Editing a minibinder against a cyanobacterial DUF1830 protein

The target is a DUF1830 domain-containing protein from Cyanobacteriota.

Target sequence: MSIRRCFVTVSRLPCGFRNTSDRMIIVRCCGPQEFYLERVVFPFELLSFEAPLGSELEIWTHGLGGPELLETVAASELMIEEGDKRPA

Starting binder sequence: SKKEKRRLTRRFLIAGFYYLASYYKRENPGISDEELVKKVLDFLIENGLDDLAEFFQELVDSGEIDVSSVKVIDNYSLEDVKRNIEKAYKYYFQ

This is the structural model for those sequences.
């Protein structure tokens, strides 16, 4: 039996997204059970949040021609080690 | 969709208000909410963004922007905020 999987609720992954650019970013996160989160991340800021396993994030910026989707990433790829101090 | 893109642009603009307000609150500890709004709107007018200033005034009046919830956030300059707002402004208003 894996200790890390003894009871995985789908309600939480501690995640971090750092905006490494000089542009404003909107993070949109959609996940199971109608989970939805939308947050603005200002230049060079770190967004910390919690998202269910299986959630996907959209990274949006704003250019001269309007909002632009930069990328989509799984929430699991953005897990923060700071809060639990476990290796990723 | 064009409707979703316009909604996102609106979100970017509103975020700009909060970051401008945060800057002025950092520079003027103890400033009243009324004076904080005035500082933000005056900045926008001084920089040729009058339509945006009117837009923000309406949102403050309606309560969609909650000035009392503005937090002081460090590590950005007024010029950075202005540059980011202008891109969204042009898309939304022009």
């Amino acid at each position: 039996m894996s200790i890390r999987r003894c009871f995985v609720t789908v309600s939480r992954l501690p995640c971090g997204f750092r905006n490494t650019s000089d542009r404003m970013i909107i993070v949109r996160c959609c996940g199971p059970q109608e989970f939805y989160l939308e947050r603005v991340v200002f230049p060079f800021e770190l967004l910390s949040f919690e998202a269910p396993l299986g959630s996907e994030l959209e990274i949006w910026t704003h250019g001269l021609g309007g909002p632009e989707l930069l990328e989509t990433v799984a929430a699991s790829e953005l897990m923060i080690e700071e809060g639990d101090k476990r290796p990723a | 969709s064009k409707k979703e893109k316009r909604r996102l642009t609106r979100r970017f603009l509103i975020a700009g208000f909060y970051y401008l307000a945060s800057y002025y609150k950092r520079e003027n500890p103890g400033i009243s909410d009324e004076e904080l709004v005035k500082k933000v709107l005056d900045f926008l007018i001084e920089n040729g963004l009058d339509d945006l200033a009117e837009f923000f005034q309406e949102l403050v009046d309606s309560g969609e922007i909650d000035v009392s919830s503005v937090k002081v956030i460090d590590n950005y300059s007024l010029e950075d905020v202005k540059r980011n707002i202008e891109k969204a402004y042009k898309y939304y208003f022009q």

Nothing here comes from a binding experiment: every structure and every effect is a prediction.

1. Q: What does F12N, in helix 1 of the binder, do to the starting design? A: It is predicted to be strongly deleterious. The phenylalanine ring lies against the target's M24, I25, I26, T61 and H62. Asparagine is smaller and polar, and probably cannot cover this largely hydrophobic patch. The mutant cannot be placed reliably on the target, so its contacts are unknown. The starting design remains the parent, the best design so far and the one that receives the next edit.

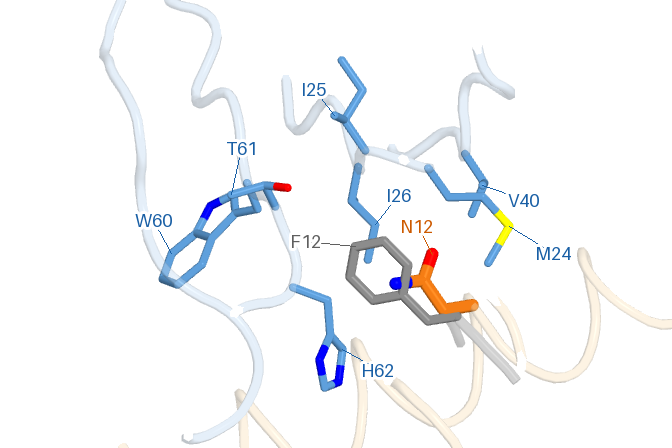
F12N, with the old side chain in gray, the new one in orange and target residues, including M24, I26 and H62, in blue. Each close-up shows one of several predicted models, with close polar atoms joined by dashes; the text counts only contacts that most of the models share.

2. Q: How does the binder fare with R11L, one position earlier in the helix? A: The predicted effect is negative. Arginine touches the target's I26, forms a salt bridge with its E38 and hydrogen bonds to the E38 backbone. Leucine touches both residues but can make neither polar interaction, which is the likely cost. Farther away, binder N84 loses its hydrogen bonds to the target backbone.

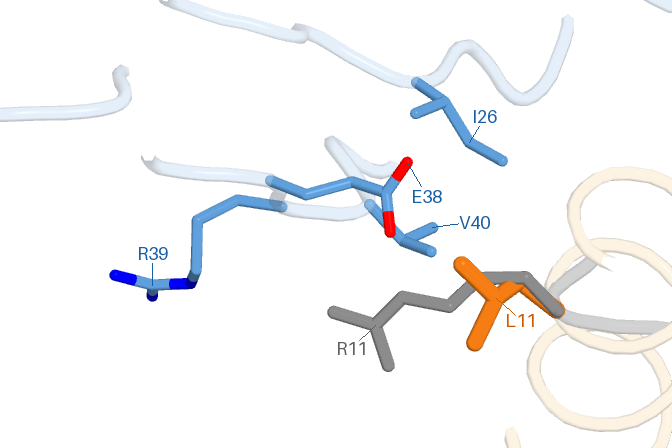
R11L beside target residues I26, E38, R39 and V40.

3. Q: What happens with L8V, also in helix 1? A: This edit is predicted to impair binding severely. Leucine nestles against the target's I26, W60 and P67, whereas the shorter valine reaches only P67. Binder R7 also loses its salt bridge to target E38, and R11 its hydrogen bond to that residue's backbone, although F12 gains contact with target W60. Being hydrophobic seems insufficient here without leucine's reach.

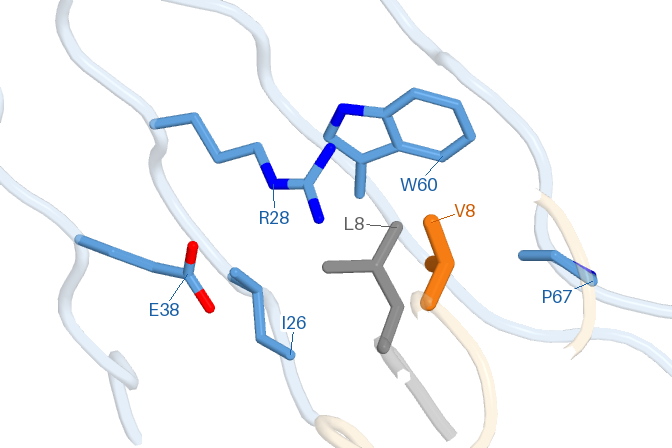
L8V with target residues I26, W60 and P67.

4. Q: What is the effect of N84W, in helix 4? A: It is predicted to be neutral. Asparagine hydrogen bonds to the backbone of target D22 and M24 and rests against R23 and M24. Tryptophan keeps the D22 bond and the M24 contact, and reaches target P43. The new nonpolar contact may offset what is lost. The parent stays the same.

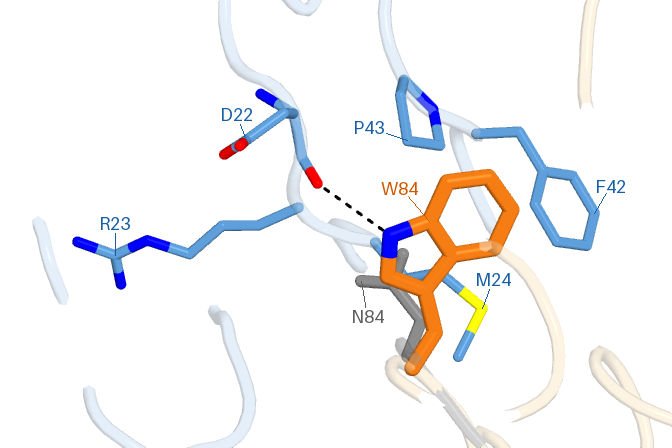
N84W near target residues D22, R23, M24 and P43.

5. Q: How does Y19M, farther along helix 1, compare with the parent? A: It is predicted to improve binding. Tyrosine touches only the target's F42, while methionine touches M24, F42 and P43. A flexible, nonpolar chain plausibly follows this hydrophobic surface better than a rigid ring does. Binder R11 loses its contact with target I26, but the mutant still comes out ahead and becomes the parent.

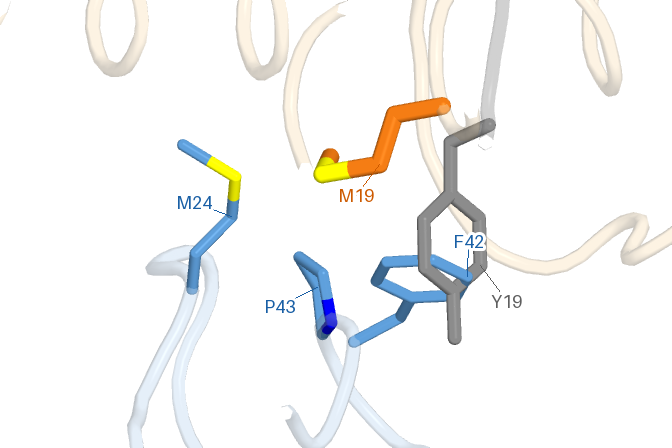
Y19M with target residues M24, F42 and P43.

6. Q: What does N75D do in a binder loop? A: Predicted binding is essentially unchanged. Asparagine and aspartate have similar shapes, and both lean against the target's F44, so the added charge appears to matter little. Binder A15 picks up a contact with target M24, without evident benefit. The edit is not kept.

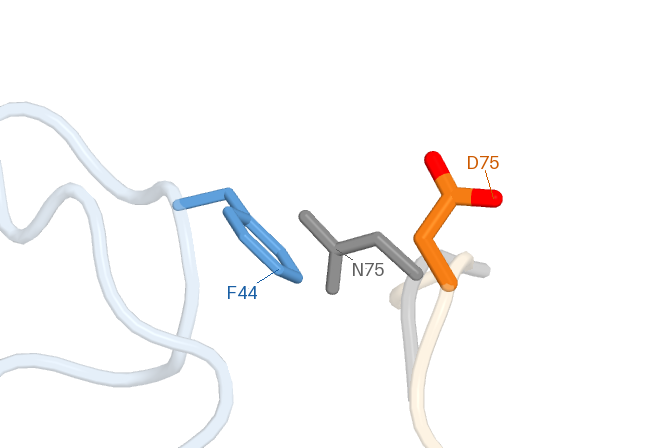
N75D beside target F44, with the old binder laid onto the new pose.

7. Q: What about N84S, a small polar residue in helix 4? A: The predicted effect is neutral, and N84 stays. Serine gives up the hydrogen bonds to the backbone of target D22 and M24 and only grazes M24. Those bonds apparently add little overall, perhaps because water can satisfy the same groups.

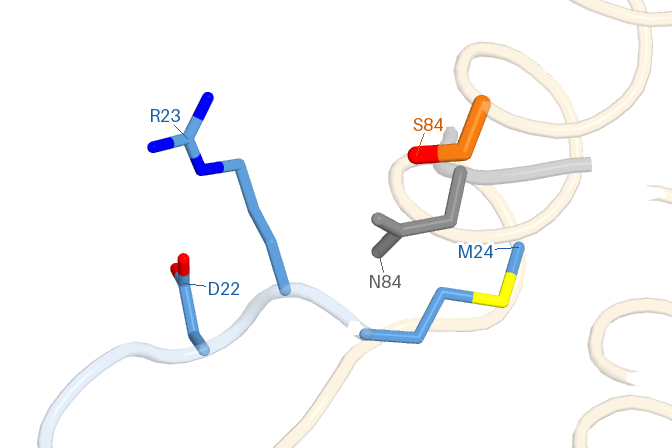
N84S next to target residues D22, R23 and M24.

8. Q: What follows from F12Y, which adds a hydroxyl to the ring in helix 1? A: The edit is predicted to be deleterious and is dropped. Tyrosine retains contact with the target's M24, I26, T61 and H62 and gains a hydrogen bond to the M24 backbone, but no longer touches I25. Burying a hydroxyl may cost more than the new bond repays.

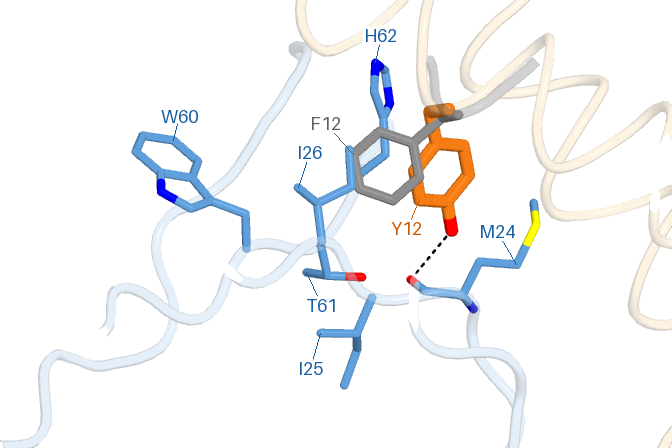
F12Y among target residues M24, I25, I26, T61 and H62.

9. Q: How does R11K, an exchange of positive residues in helix 1, turn out? A: It is predicted to be neutral, so the parent keeps arginine. Lysine loses the hydrogen bond to the backbone of target E38, but preserves the salt bridge and touches target I26 and V40. Set beside R11L, this suggests that the charge is what counts most at this position.

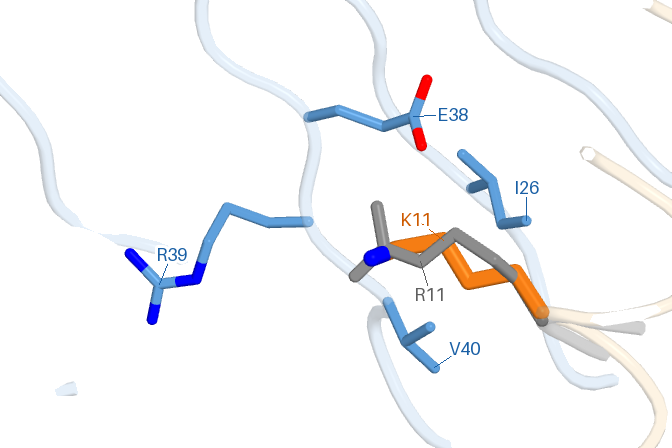
R11K with target residues I26, E38 and V40.

10. Q: What does L8K do in helix 1? A: The predicted effect is strongly negative, and leucine stays. No dependable arrangement of the complex emerges, so lysine's contacts cannot be described. The likely trouble is a charge placed where leucine meets the target's nonpolar I26, W60 and P67.

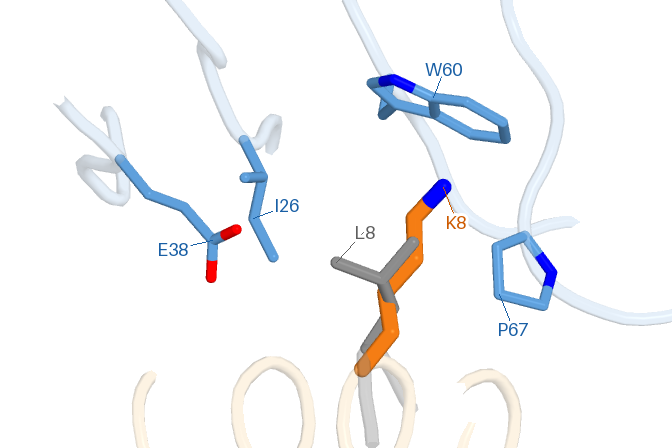
L8K laid onto the parent's pose, with target residues I26, E38, W60 and P67.

11. Q: Does K90R, in helix 4, change anything? A: Predicted binding stays about level. Neither lysine nor arginine makes a lasting contact with the target from here, and the charge is conserved. The edit is left out.

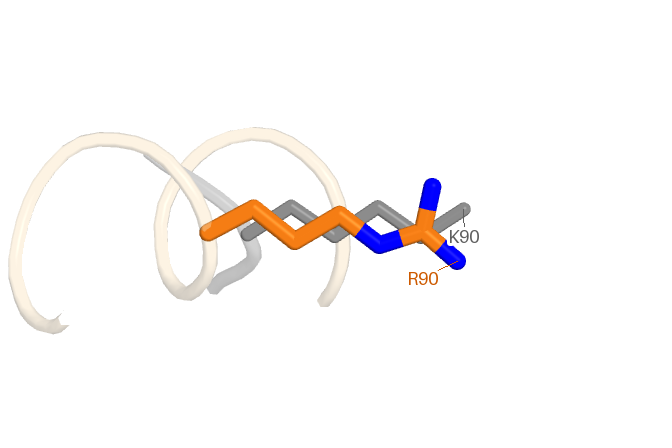
K90R, with no target residue close enough to be drawn.

12. Q: How does the binder respond to N84H? A: This edit is predicted to be neutral and is not adopted. Histidine keeps the hydrogen bond to the backbone of target D22 and the contact with R23, but lets go of M24. With tryptophan, serine and histidine all tolerated, binder position 84 looks permissive.

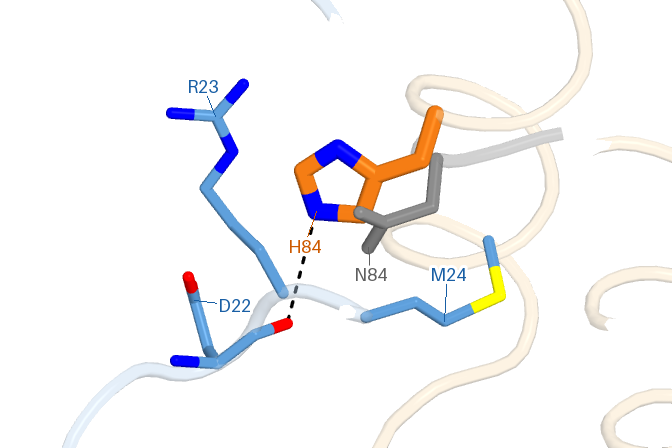
N84H beside target residues D22, R23 and M24.

13. Q: What comes of K5A, near the start of helix 1? A: No appreciable change is predicted, and the parent stands. Alanine touches the target's P67 just as lysine does, which suggests that the contact needs neither a long chain nor a charged tip.

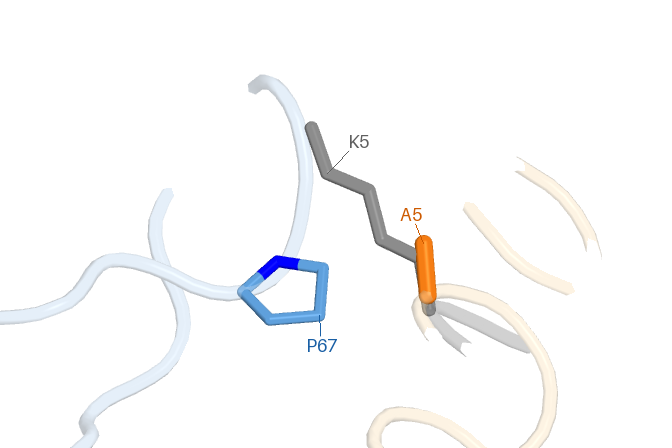
K5A next to target P67.

14. Q: What is the effect of D74G, in a binder loop? A: It is predicted to be beneficial. Neither residue holds a steady contact with the target, so direct contacts do not explain the gain. Elsewhere, binder R11 regains target I26, A15 reaches target F42 and D80 is no longer near the like-charged target D22, while Y91 loses target P67. Glycine may let the loop relax, or removing a negative charge may help. The new parent carries Y19M and D74G.

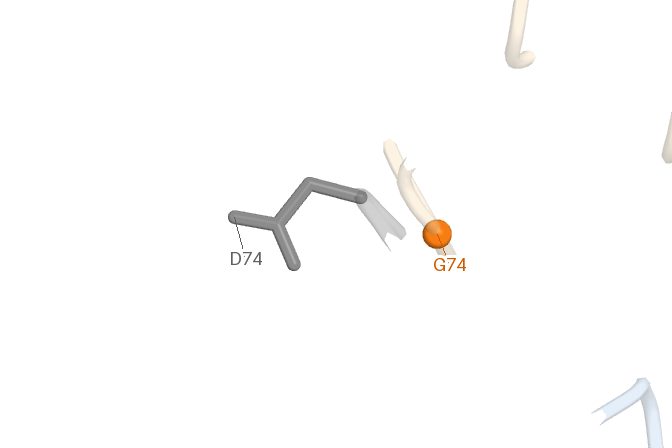
D74G, with no target residue near enough to be shown.

15. Q: How does K87A, in helix 4, compare? A: The predicted effect is neutral. Lysine touches the target's G63 and L64 and sits near its positively charged R23. Alanine keeps the contacts and removes that like-charge pairing. However, binder R83 now approaches target R23, bringing a backbone hydrogen bond and a like-charge pairing of its own. These shifts may cancel, and K87 stays.

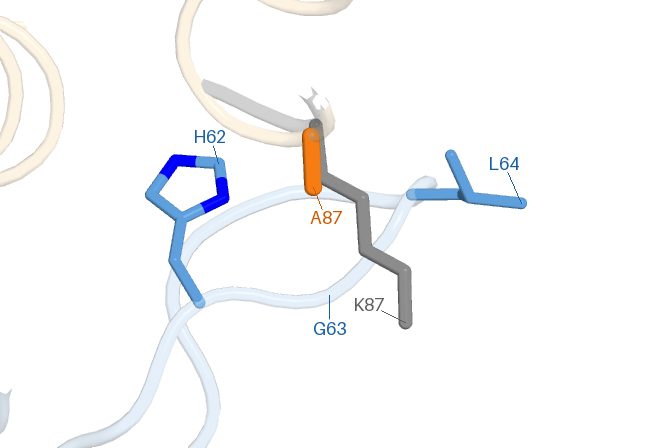
K87A with target residues H62, G63 and L64.

16. Q: What does A88P do in the same helix? A: The predicted effect is positive. Proline rests against the target's H62, as alanine does. Elsewhere, binder Y76 gains contact with target F42 and R83 with target D22, while M19 loses target M24. Proline often disrupts helices, and the local contact does not explain the result, though a subtle reshaping of helix 4 might seat the binder better. A88P joins Y19M and D74G in the parent.

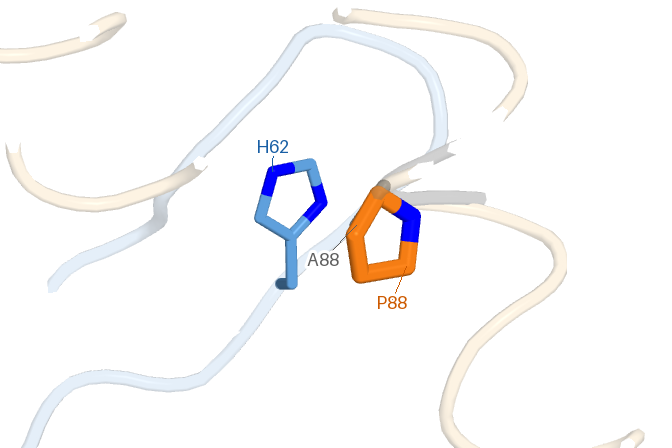
A88P beside target H62.

17. Q: What happens with R7V, in helix 1? A: It is predicted to impair binding. Arginine sits near the like-charged target R28 but forms a salt bridge with target E38. Valine makes no lasting contact, and binder E4 also loses its salt bridge to target R28. Some nonpolar contacts appear elsewhere, but they seem not to make up for the lost charge pairs. R7 is retained.

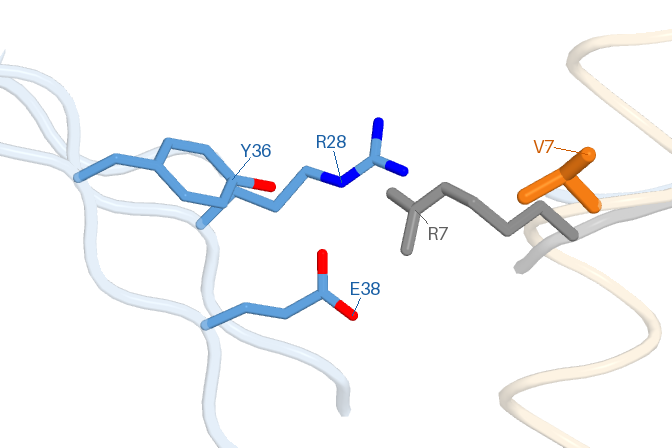
R7V near target residues R28, Y36 and E38.

18. Q: How does K5S fare in helix 1? A: It is predicted to be neutral and is not carried forward. Serine, like lysine and alanine, touches the target's P67, again suggesting that side chain identity matters little here.

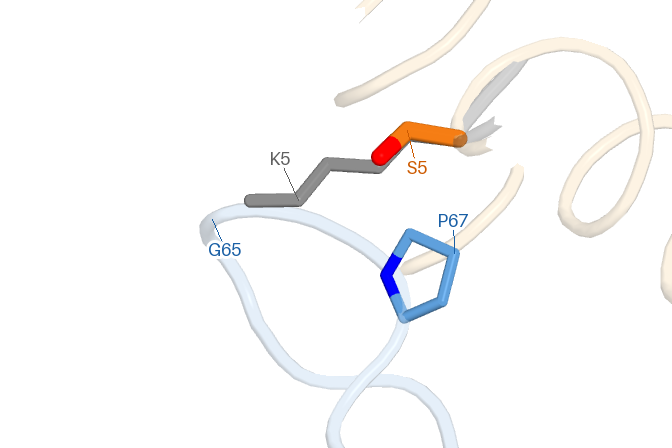
K5S with target residues G65 and P67.

19. Q: What does Y91T do in helix 4? A: Predicted binding is much the same, so tyrosine stays. Its ring lies along the target's H62, G65 and G66, whereas threonine touches only H62. Binder M19 regains target M24. Either that compensates, or the contacts with the target's glycines contribute little.

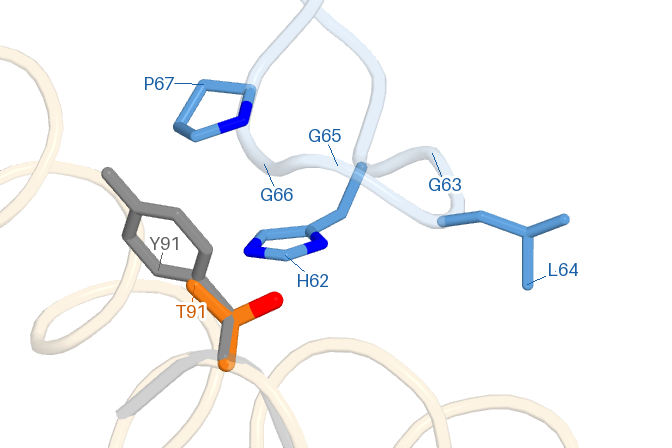
Y91T alongside target residues H62, G65 and G66.

The best design overall carries Y19M, D74G and A88P, and is predicted to bind far better than the starting design.

Final binder sequence: SKKEKRRLTRRFLIAGFYMLASYYKRENPGISDEELVKKVLDFLIENGLDDLAEFFQELVDSGEIDVSSVKVIGNYSLEDVKRNIEKPYKYYFQ

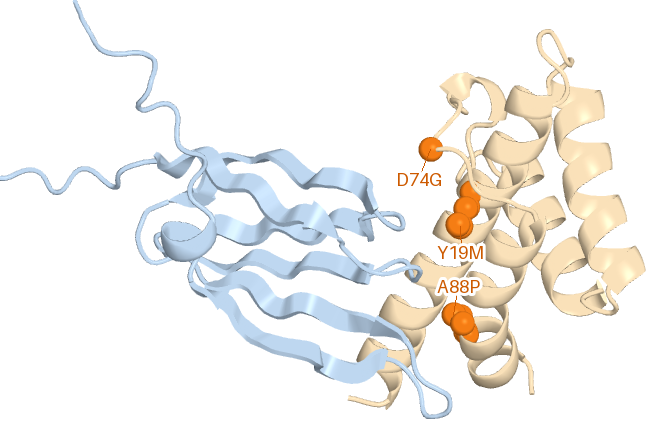
The final complex, with the target in pale blue, the binder in pale orange and the side chains changed by Y19M, D74G and A88P as orange spheres.

For this target, the predictions favor a helix that lays well-fitted hydrophobic side chains across the strands around I26. Binder L8 and F12 are the most sensitive positions tested. Leucine at 8 spans the target's I26, W60 and P67, and phenylalanine at 12 covers the patch between its M24 and H62. At binder position 19, methionine is favored over tyrosine against target F42 and P43.

Beside that hydrophobic core, the predictions favor positive residues paired with target E38: arginine at binder position 7, and arginine or lysine at 11. They also favor glycine at 74 and proline at 88, possibly through backbone shape. Binder positions 5, 75, 84, 87, 90 and 91 tolerate the replacements tried, even though most of them touch the target.

What the predictions disfavor is a shorter or charged residue at binder position 8, a polar group at 12, even one that makes a hydrogen bond, and nonpolar replacements at 7 or 11 that give up a salt bridge to target E38.